Design review of an antibody Fv against a MoaD/ThiS family protein

Target, a MoaD/ThiS family protein from Bacillaceae: MSVQITFSGSLVNQSTPEVWNVLEEEFESVILLLKKEKPSLYKKIIDSNGNFRSFVGVYLNGTQLEGHFKDIKLRQNDEVLFIGSVAGG

Starting Fv: VH: EVQLVESGGGLVQPGGSLRLSCAASGYPFEYFYMHWVRQAPGKGLEWVGMIQPQNGDTRFNPNFKDRFTISADTSKNTAYLQMNSLRAEDTAVYYCATSFSTPSYLNYWGQGTLVTVSS VL: DIQMTQSPSSLSASVGDRVTITCKSSQSITDSKNGSNYLAWYQQKPGKAPKLLIYWADRLQSGVPSRFSGSGSGTDFTLTISSLQPEDFATYYCQQFRTLPLTFGQGTKVEIK

Backbone model:
Amino acid sequence: MSVQITFSGSLVNQSTPEVWNVLEEEFESVILLLKKEKPSLYKKIIDSNGNFRSFVGVYLNGTQLEGHFKDIKLRQNDEVLFIGSVAGG
Amino acid sequence: EVQLVESGGGLVQPGGSLRLSCAASGYPFEYFYMHWVRQAPGKGLEWVGMIQPQNGDTRFNPNFKDRFTISADTSKNTAYLQMNSLRAEDTAVYYCATSFSTPSYLNYWGQGTLVTVSS
Amino acid sequence: DIQMTQSPSSLSASVGDRVTITCKSSQSITDSKNGSNYLAWYQQKPGKAPKLLIYWADRLQSGVPSRFSGSGSGTDFTLTISSLQPEDFATYYCQQFRTLPLTFGQGTKVEIK
């Protein structure tokens, strides 16, 4: 079971993306892992109500997620992309 | 919503050259692969090649490697297919299409642009 | 290169029919370690671009009706339309993504009877 998570370079303030390979089967578990491992990045992505911030794009298998993630199951080979709406190049 | 718009198709004589453009919007262009796929009239789909716009890396179907090149301009969210030494068998509708990874299925497709190679 | 062969090349069917299209690869497109199937299905209507229906052999793309389903492993794969609708008359293509170059089946045209 492997899911690839990509954080755009603009979101992590780097020239290259940050990539994770994880075993989580629930999208919410990825968010909890993010909160644990990268709390400042978590705060950039997730608002105080636990929703994606409006200026963050989140894509699952190339399709944009519309702000709700608690019911989303993850499967082998799923690919998630987080990107900020404004990027320093 | 993702939009891919191909342009630059037209009539060209054998041996000629043509550059196709694929203007992209509605997704983070530099993080997705861009592919070119063609379809000859009444025929199936043939993969031409792809580019990773972030770093410029390309891969080609060996049948096209020496005649076609693929490039991208991330400042314009546009990919290009440069076709040289065109032949009658290159007559086709050319589509651009995206994927997040490689090798991969193709998430979104443009509407295509027709290239006709004829004397 | 991995060649993809579809059957049938065309078929005629009525609204409400169950339609089955098969796709065979020249070598296995199943991952030996995790069992994943590197196969996608596309729908193409006349004058339009292909549209992704199914990926990883059996996963439905967002917005695709549940009457579409995919199955198979190894070299043998199937697209099923459980109850054909008027908007389903189109040409269907399978595609392997195990290796480059990406390759497609020759297509199966589904026509109204």

Numbering is sequential along each chain. Binder residues are marked HC (heavy chain) or LC (light chain), and unmarked residues belong to the target. All structures and binding outcomes were computed, and none was checked by experiment.

The site combined strand residues, including Y59, E79, L81 and I83, with loops at S8, N61–G62 and R75–D78. The HC lay mainly across the strands and beside G62, while the LC met N61 and the R75–D78 loop. Each trial was built on and compared with the working design, the best one so far.

Trial 1. The replacements were Y to A at HC position 105, in CDR-H3, and Y to W at LC framework position 55. HC Y105 had grazed N61, while LC Y55 had packed against and hydrogen-bonded to it. The pair was predicted to impair binding and was dropped. No reliable pose emerged, and neither replacement could be singled out.

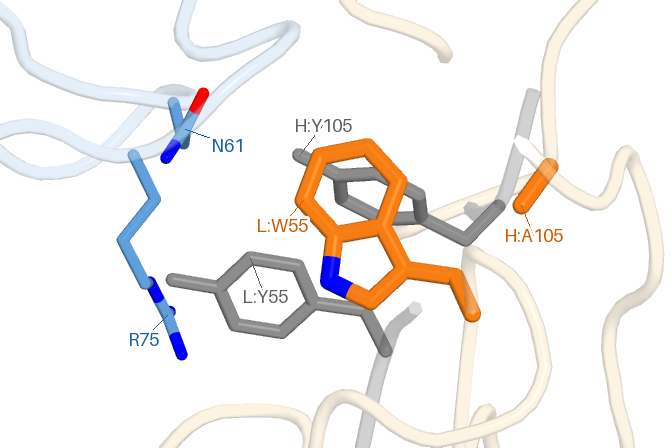
LC Y55W and HC Y105A near N61 and R75, with old side chains gray, new ones orange and target residues blue. These views use one predicted model apiece and draw its polar contacts as dashes; the text follows the consensus of the predictions, so the two can differ.

Trial 2. HC position 105, with its faint contact to N61, was changed alone from Y to M. This was predicted to impair binding severely, and the tyrosine stayed. The complex could not be modelled with confidence. So small a contact does not explain the loss, but the ring may have supported the shape of CDR-H3.

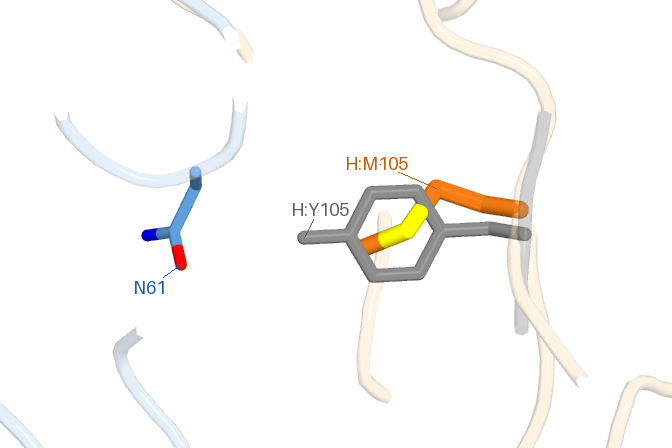
HC Y105M beside N61.

Trial 3. The replacement was R to E at LC position 59, in CDR-L2. The arginine had formed a salt bridge with D78, hydrogen-bonded to the Q76 backbone and packed against R75 despite their like charges. Glutamate was predicted to be highly damaging and was rejected. The pose became uncertain, probably because losing the guanidinium group cost both polar bonds and left an acid facing D78.

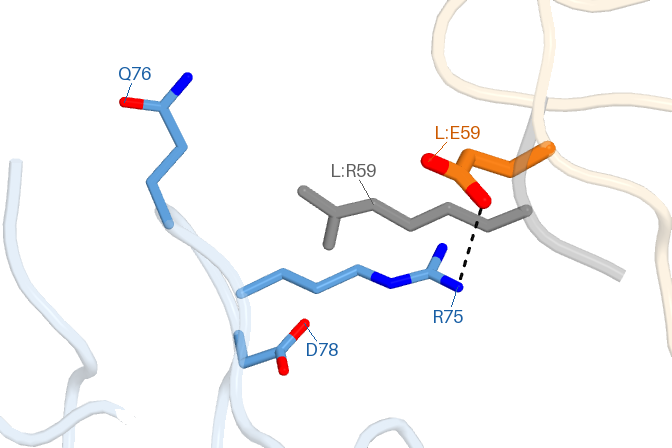
LC R59E with R75, Q76 and D78.

Trial 4. Y to F at HC position 31, in CDR-H1, was combined with R to N at LC position 59. The tyrosine had rested on S8 and I83, and the arginine had engaged R75, Q76 and D78. Together they were predicted to impair binding greatly and were discarded. No dependable pose was found. Losing the arginine may have been enough, so the value of the tyrosine hydroxyl remained unknown.

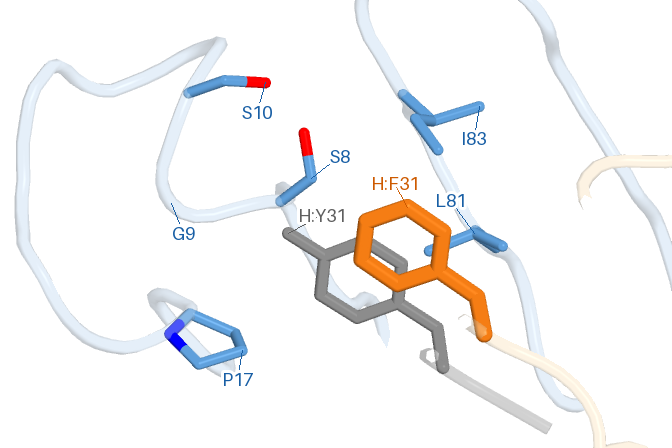
HC Y31F with S8, G9, P17, L81 and I83.

Trial 5. In CDR-H1, F to Q at HC position 32 replaced a ring that had lain against G62. It was predicted to be damaging and was not kept. The binding mode was left unresolved. Glycine leaves its backbone exposed, and a flat ring probably covered it better than a flexible amide could.

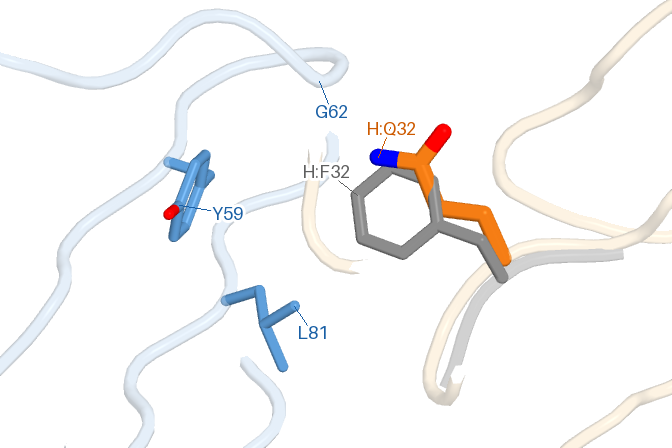
HC F32Q with Y59, G62 and L81.

Trial 6. The replacements were N to L at HC position 107, in CDR-H3, and N to D at LC position 34, in CDR-L1. HC N107 had hydrogen-bonded to the N61 backbone, and LC N34 had packed on Q76. The pair was predicted to improve binding, and both entered the working design. HC L107 packed on G62, while LC D34 added a hydrogen bond to Q76, whose amide suits a carboxylate partner. HC Y31 also reached L81, and LC Y55 eased away from N61. Either replacement could have supplied the gain.

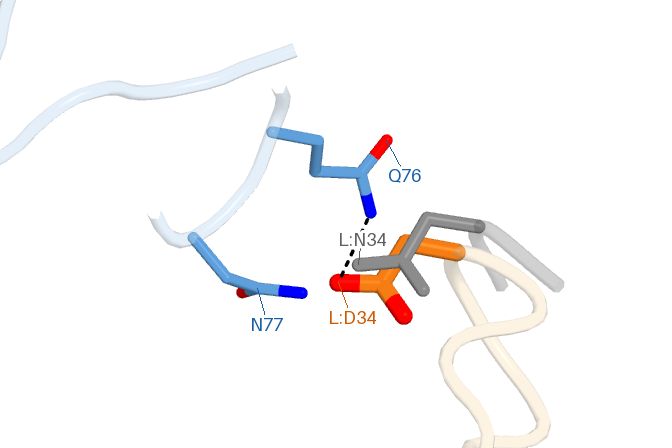
LC N34D with Q76 and N77.

Trial 7. R to D at LC position 59 exchanged the partner of R75, Q76 and D78 for a short acid. This was predicted to be very damaging, so arginine remained. No trustworthy pose resulted. As with glutamate, any attraction to R75 apparently could not make up for the arginine's bonds to Q76 and D78.

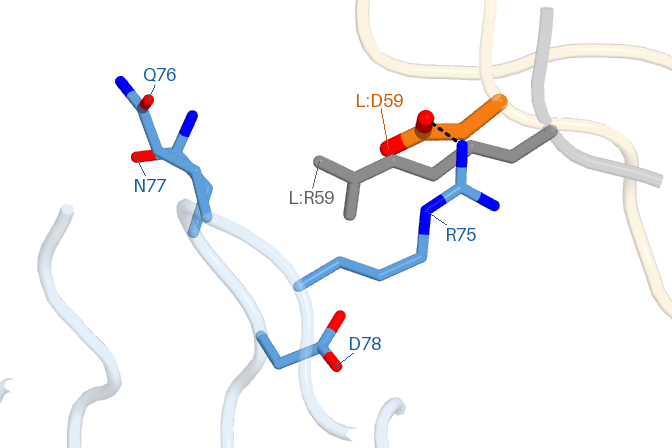
LC R59D beside the R75–D78 loop.

Trial 8. P to I at HC position 28, in CDR-H1, accompanied Y to L at HC position 105. The proline had packed on Y59 and I83, and the tyrosine had brushed N61. The combination was predicted to impair binding sharply and was set aside. It gave no clear pose. Since removing HC Y105 alone had been costly, the result said little about isoleucine.

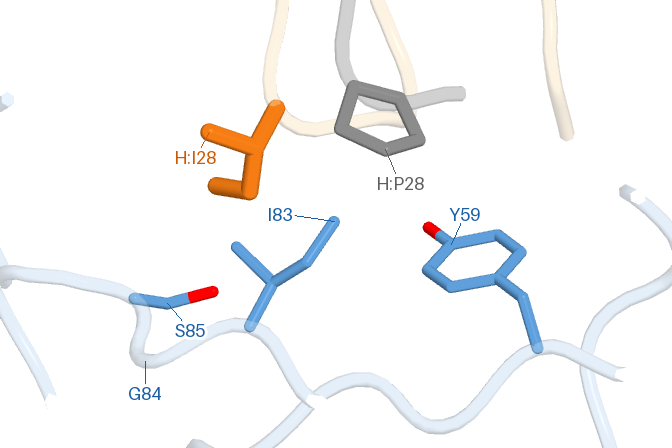
HC P28I with Y59 and I83.

Trial 9. The replacements were Y to H at HC position 108, in CDR-H3, and Y to Q at LC position 55. The first tyrosine had hydrogen-bonded to the G62 backbone, and the second by now only grazed N61. They were predicted to be tolerated, but without a gain neither was adopted. HC H108 just reached G62, and LC Q55 made no lasting contact, suggesting that both original contacts were peripheral.

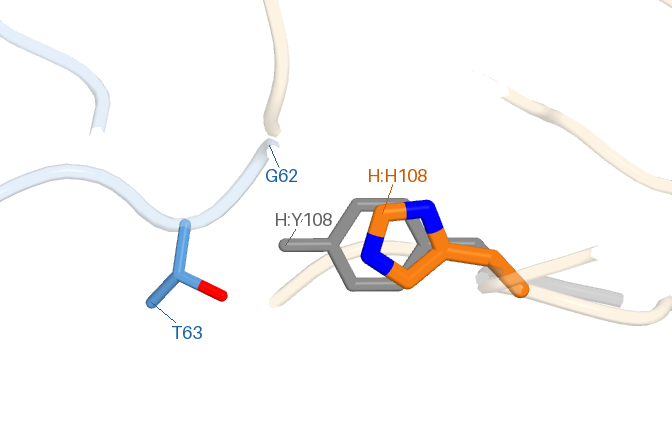
HC Y108H with G62 and T63.

Trial 10. Q to L at HC position 54 altered a CDR-H2 residue that had made no stable contact with the target. It was predicted to be advantageous and joined the working design. The leucine packed on P17. That nonpolar ring probably suited a hydrocarbon side chain better than an amide, which extended the interface.

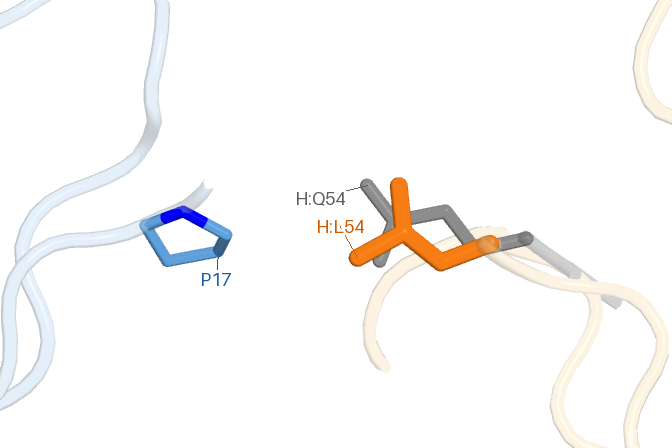
HC Q54L beside P17.

Trial 11. R to K at LC position 59 kept the positive charge on the residue touching R75, Q76 and D78. Lysine was predicted to impair binding substantially and was rejected. It made the same kinds of contact, salt bridge included, although HC Y31 lost its packing on L81. The contacts hardly explain so large a drop. Arginine's flat guanidinium may have stacked on R75 and shared out hydrogen bonds in a way that an amine could not.

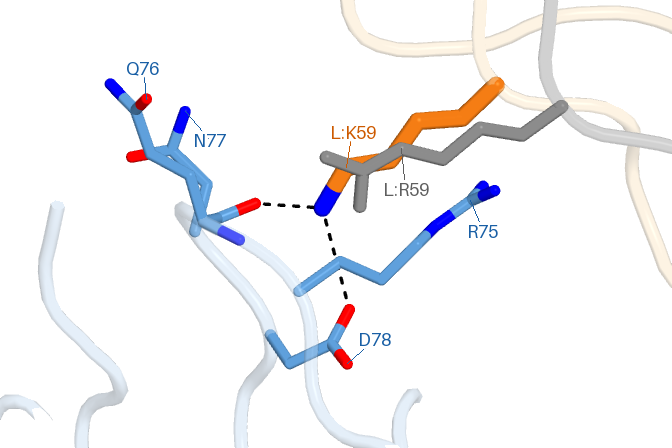
LC R59K with R75, Q76, N77 and D78.

Trial 12. The replacement was S to T at HC position 101, in CDR-H3, where serine had hydrogen-bonded to E79. It was predicted to improve binding greatly and was carried forward. Threonine kept that bond, added one to Q4 and also bonded to E79 through its backbone. Neighbouring HC F100 spread onto Y59, N61 and G62, while HC L107 left G62. The branched side chain probably steadied the loop against the strands while preserving the hydroxyl.

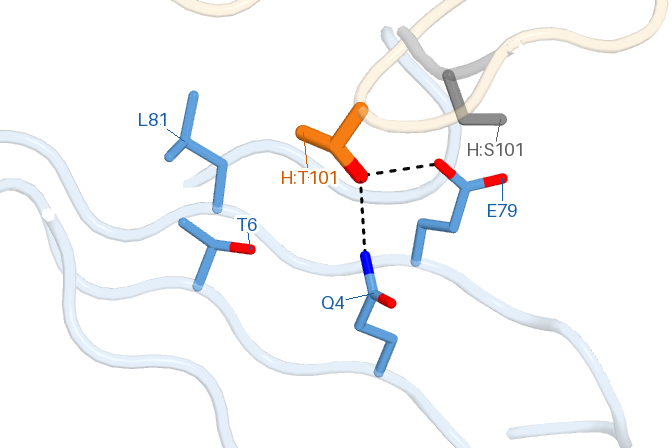
HC S101T with Q4, T6, E79 and L81.

Trial 13. D to Y at LC position 34 replaced a residue that had packed on Q76 and hydrogen-bonded to it through both side chain and backbone. Tyrosine was predicted to leave binding about the same, and aspartate was retained. The ring packed on Q76 and M1 without those bonds, so extra packing may have offset their loss.

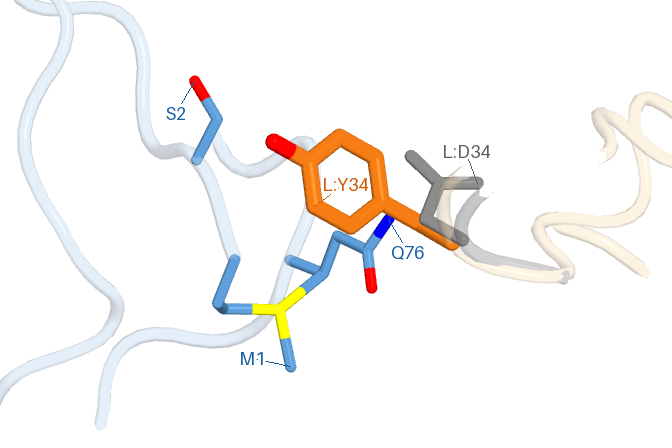
LC D34Y with M1, S2 and Q76.

Trial 14. The replacement was Y to L at LC position 55, which had barely reached N61. It was predicted to be neutral, and the working design stood. Leucine had no persistent target contact. Like the earlier glutamine, it suggested that this framework position contributed little by this stage.

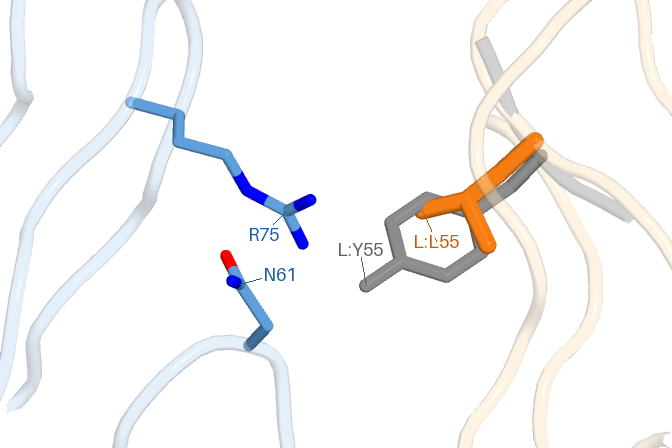
LC Y55L with N61 and R75.

Trial 15. P to T at HC position 28 was paired with F to A at HC position 100, in CDR-H3. The proline had touched Y59 and I83, and the phenylalanine had covered Y59, N61, G62, E79, V80 and L81. The pair was predicted to be severely damaging and was dropped. HC T28 hydrogen-bonded to Y59 and still packed on I83, but HC A100 only skimmed N61, G62 and E79. HC F32 picked up Y59 and L81, and HC L107 returned to G62. Loss of the central ring was the likelier cause, though it was not tested alone.

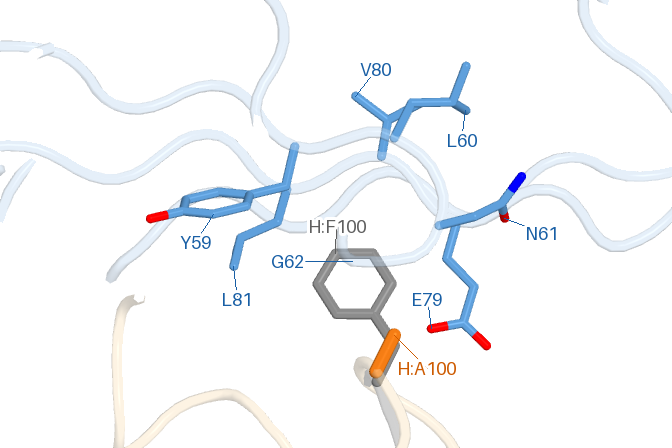
HC F100A with Y59, N61, G62, E79, V80 and L81.

Trial 16. The replacements were T to N at HC position 101 and Y to V at HC position 105. Threonine had hydrogen-bonded to Q4 and E79, and tyrosine had lightly touched N61. They were predicted to impair binding heavily, and neither was kept. HC N101 merely packed on E79, HC V105 had no steady contact, and HC L107 again met G62. The lost hydrogen bonds and the lost ring could each have contributed.

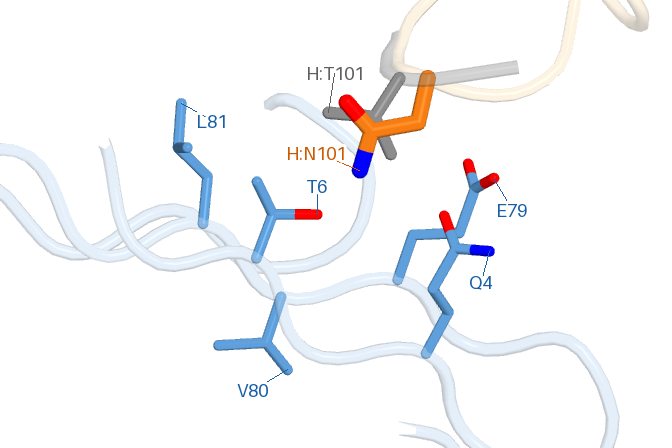
HC T101N with Q4, T6, E79, V80 and L81.

The best design overall came from trial 12 and carried HC Q54L, HC S101T, HC N107L and LC N34D. Its interface was modelled with confidence, and it was predicted to bind far better than the starting Fv.

Final Fv: VH: EVQLVESGGGLVQPGGSLRLSCAASGYPFEYFYMHWVRQAPGKGLEWVGMIQPLNGDTRFNPNFKDRFTISADTSKNTAYLQMNSLRAEDTAVYYCATSFTTPSYLLYWGQGTLVTVSS VL: DIQMTQSPSSLSASVGDRVTITCKSSQSITDSKDGSNYLAWYQQKPGKAPKLLIYWADRLQSGVPSRFSGSGSGTDFTLTISSLQPEDFATYYCQQFRTLPLTFGQGTKVEIK

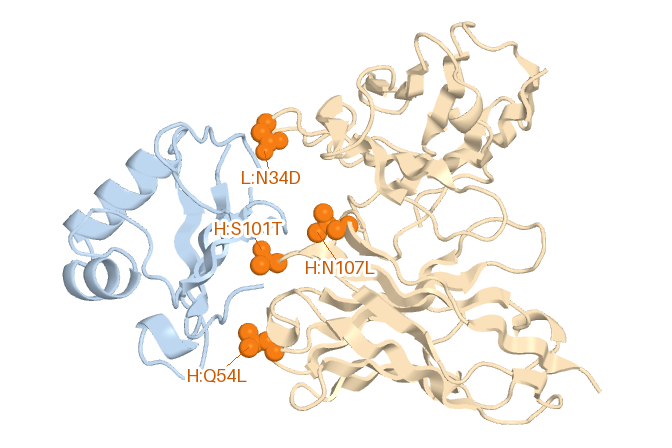
The final complex, with the target pale blue, the binder pale orange and side chains that differ from the start as orange spheres.

For this target, the predictions favored a nonpolar core bordered by well-placed polar groups. The core was a large ring at HC 100 over Y59 and L81, flanked by HC P28 on Y59 and I83, HC Y31 on S8, P17, L81 and I83, and an aromatic at HC 32 on G62. Leucine at HC 54 extended it over P17. Threonine was preferred at HC 101 for bonding to Q4 and E79, with HC T102 also engaging E79. The R75–D78 loop called for arginine at LC 59, alongside LC S36 and LC W56 on N77.

The predictions argued against replacing LC R59, even with lysine, and against removing the ring at HC 32 or, probably, HC 100. Every design lacking HC Y105 also fared worse, despite its slight contact with the target. LC 34, LC 55 and HC 108 accepted some variation, although nothing tried there in the later designs brought a predicted gain.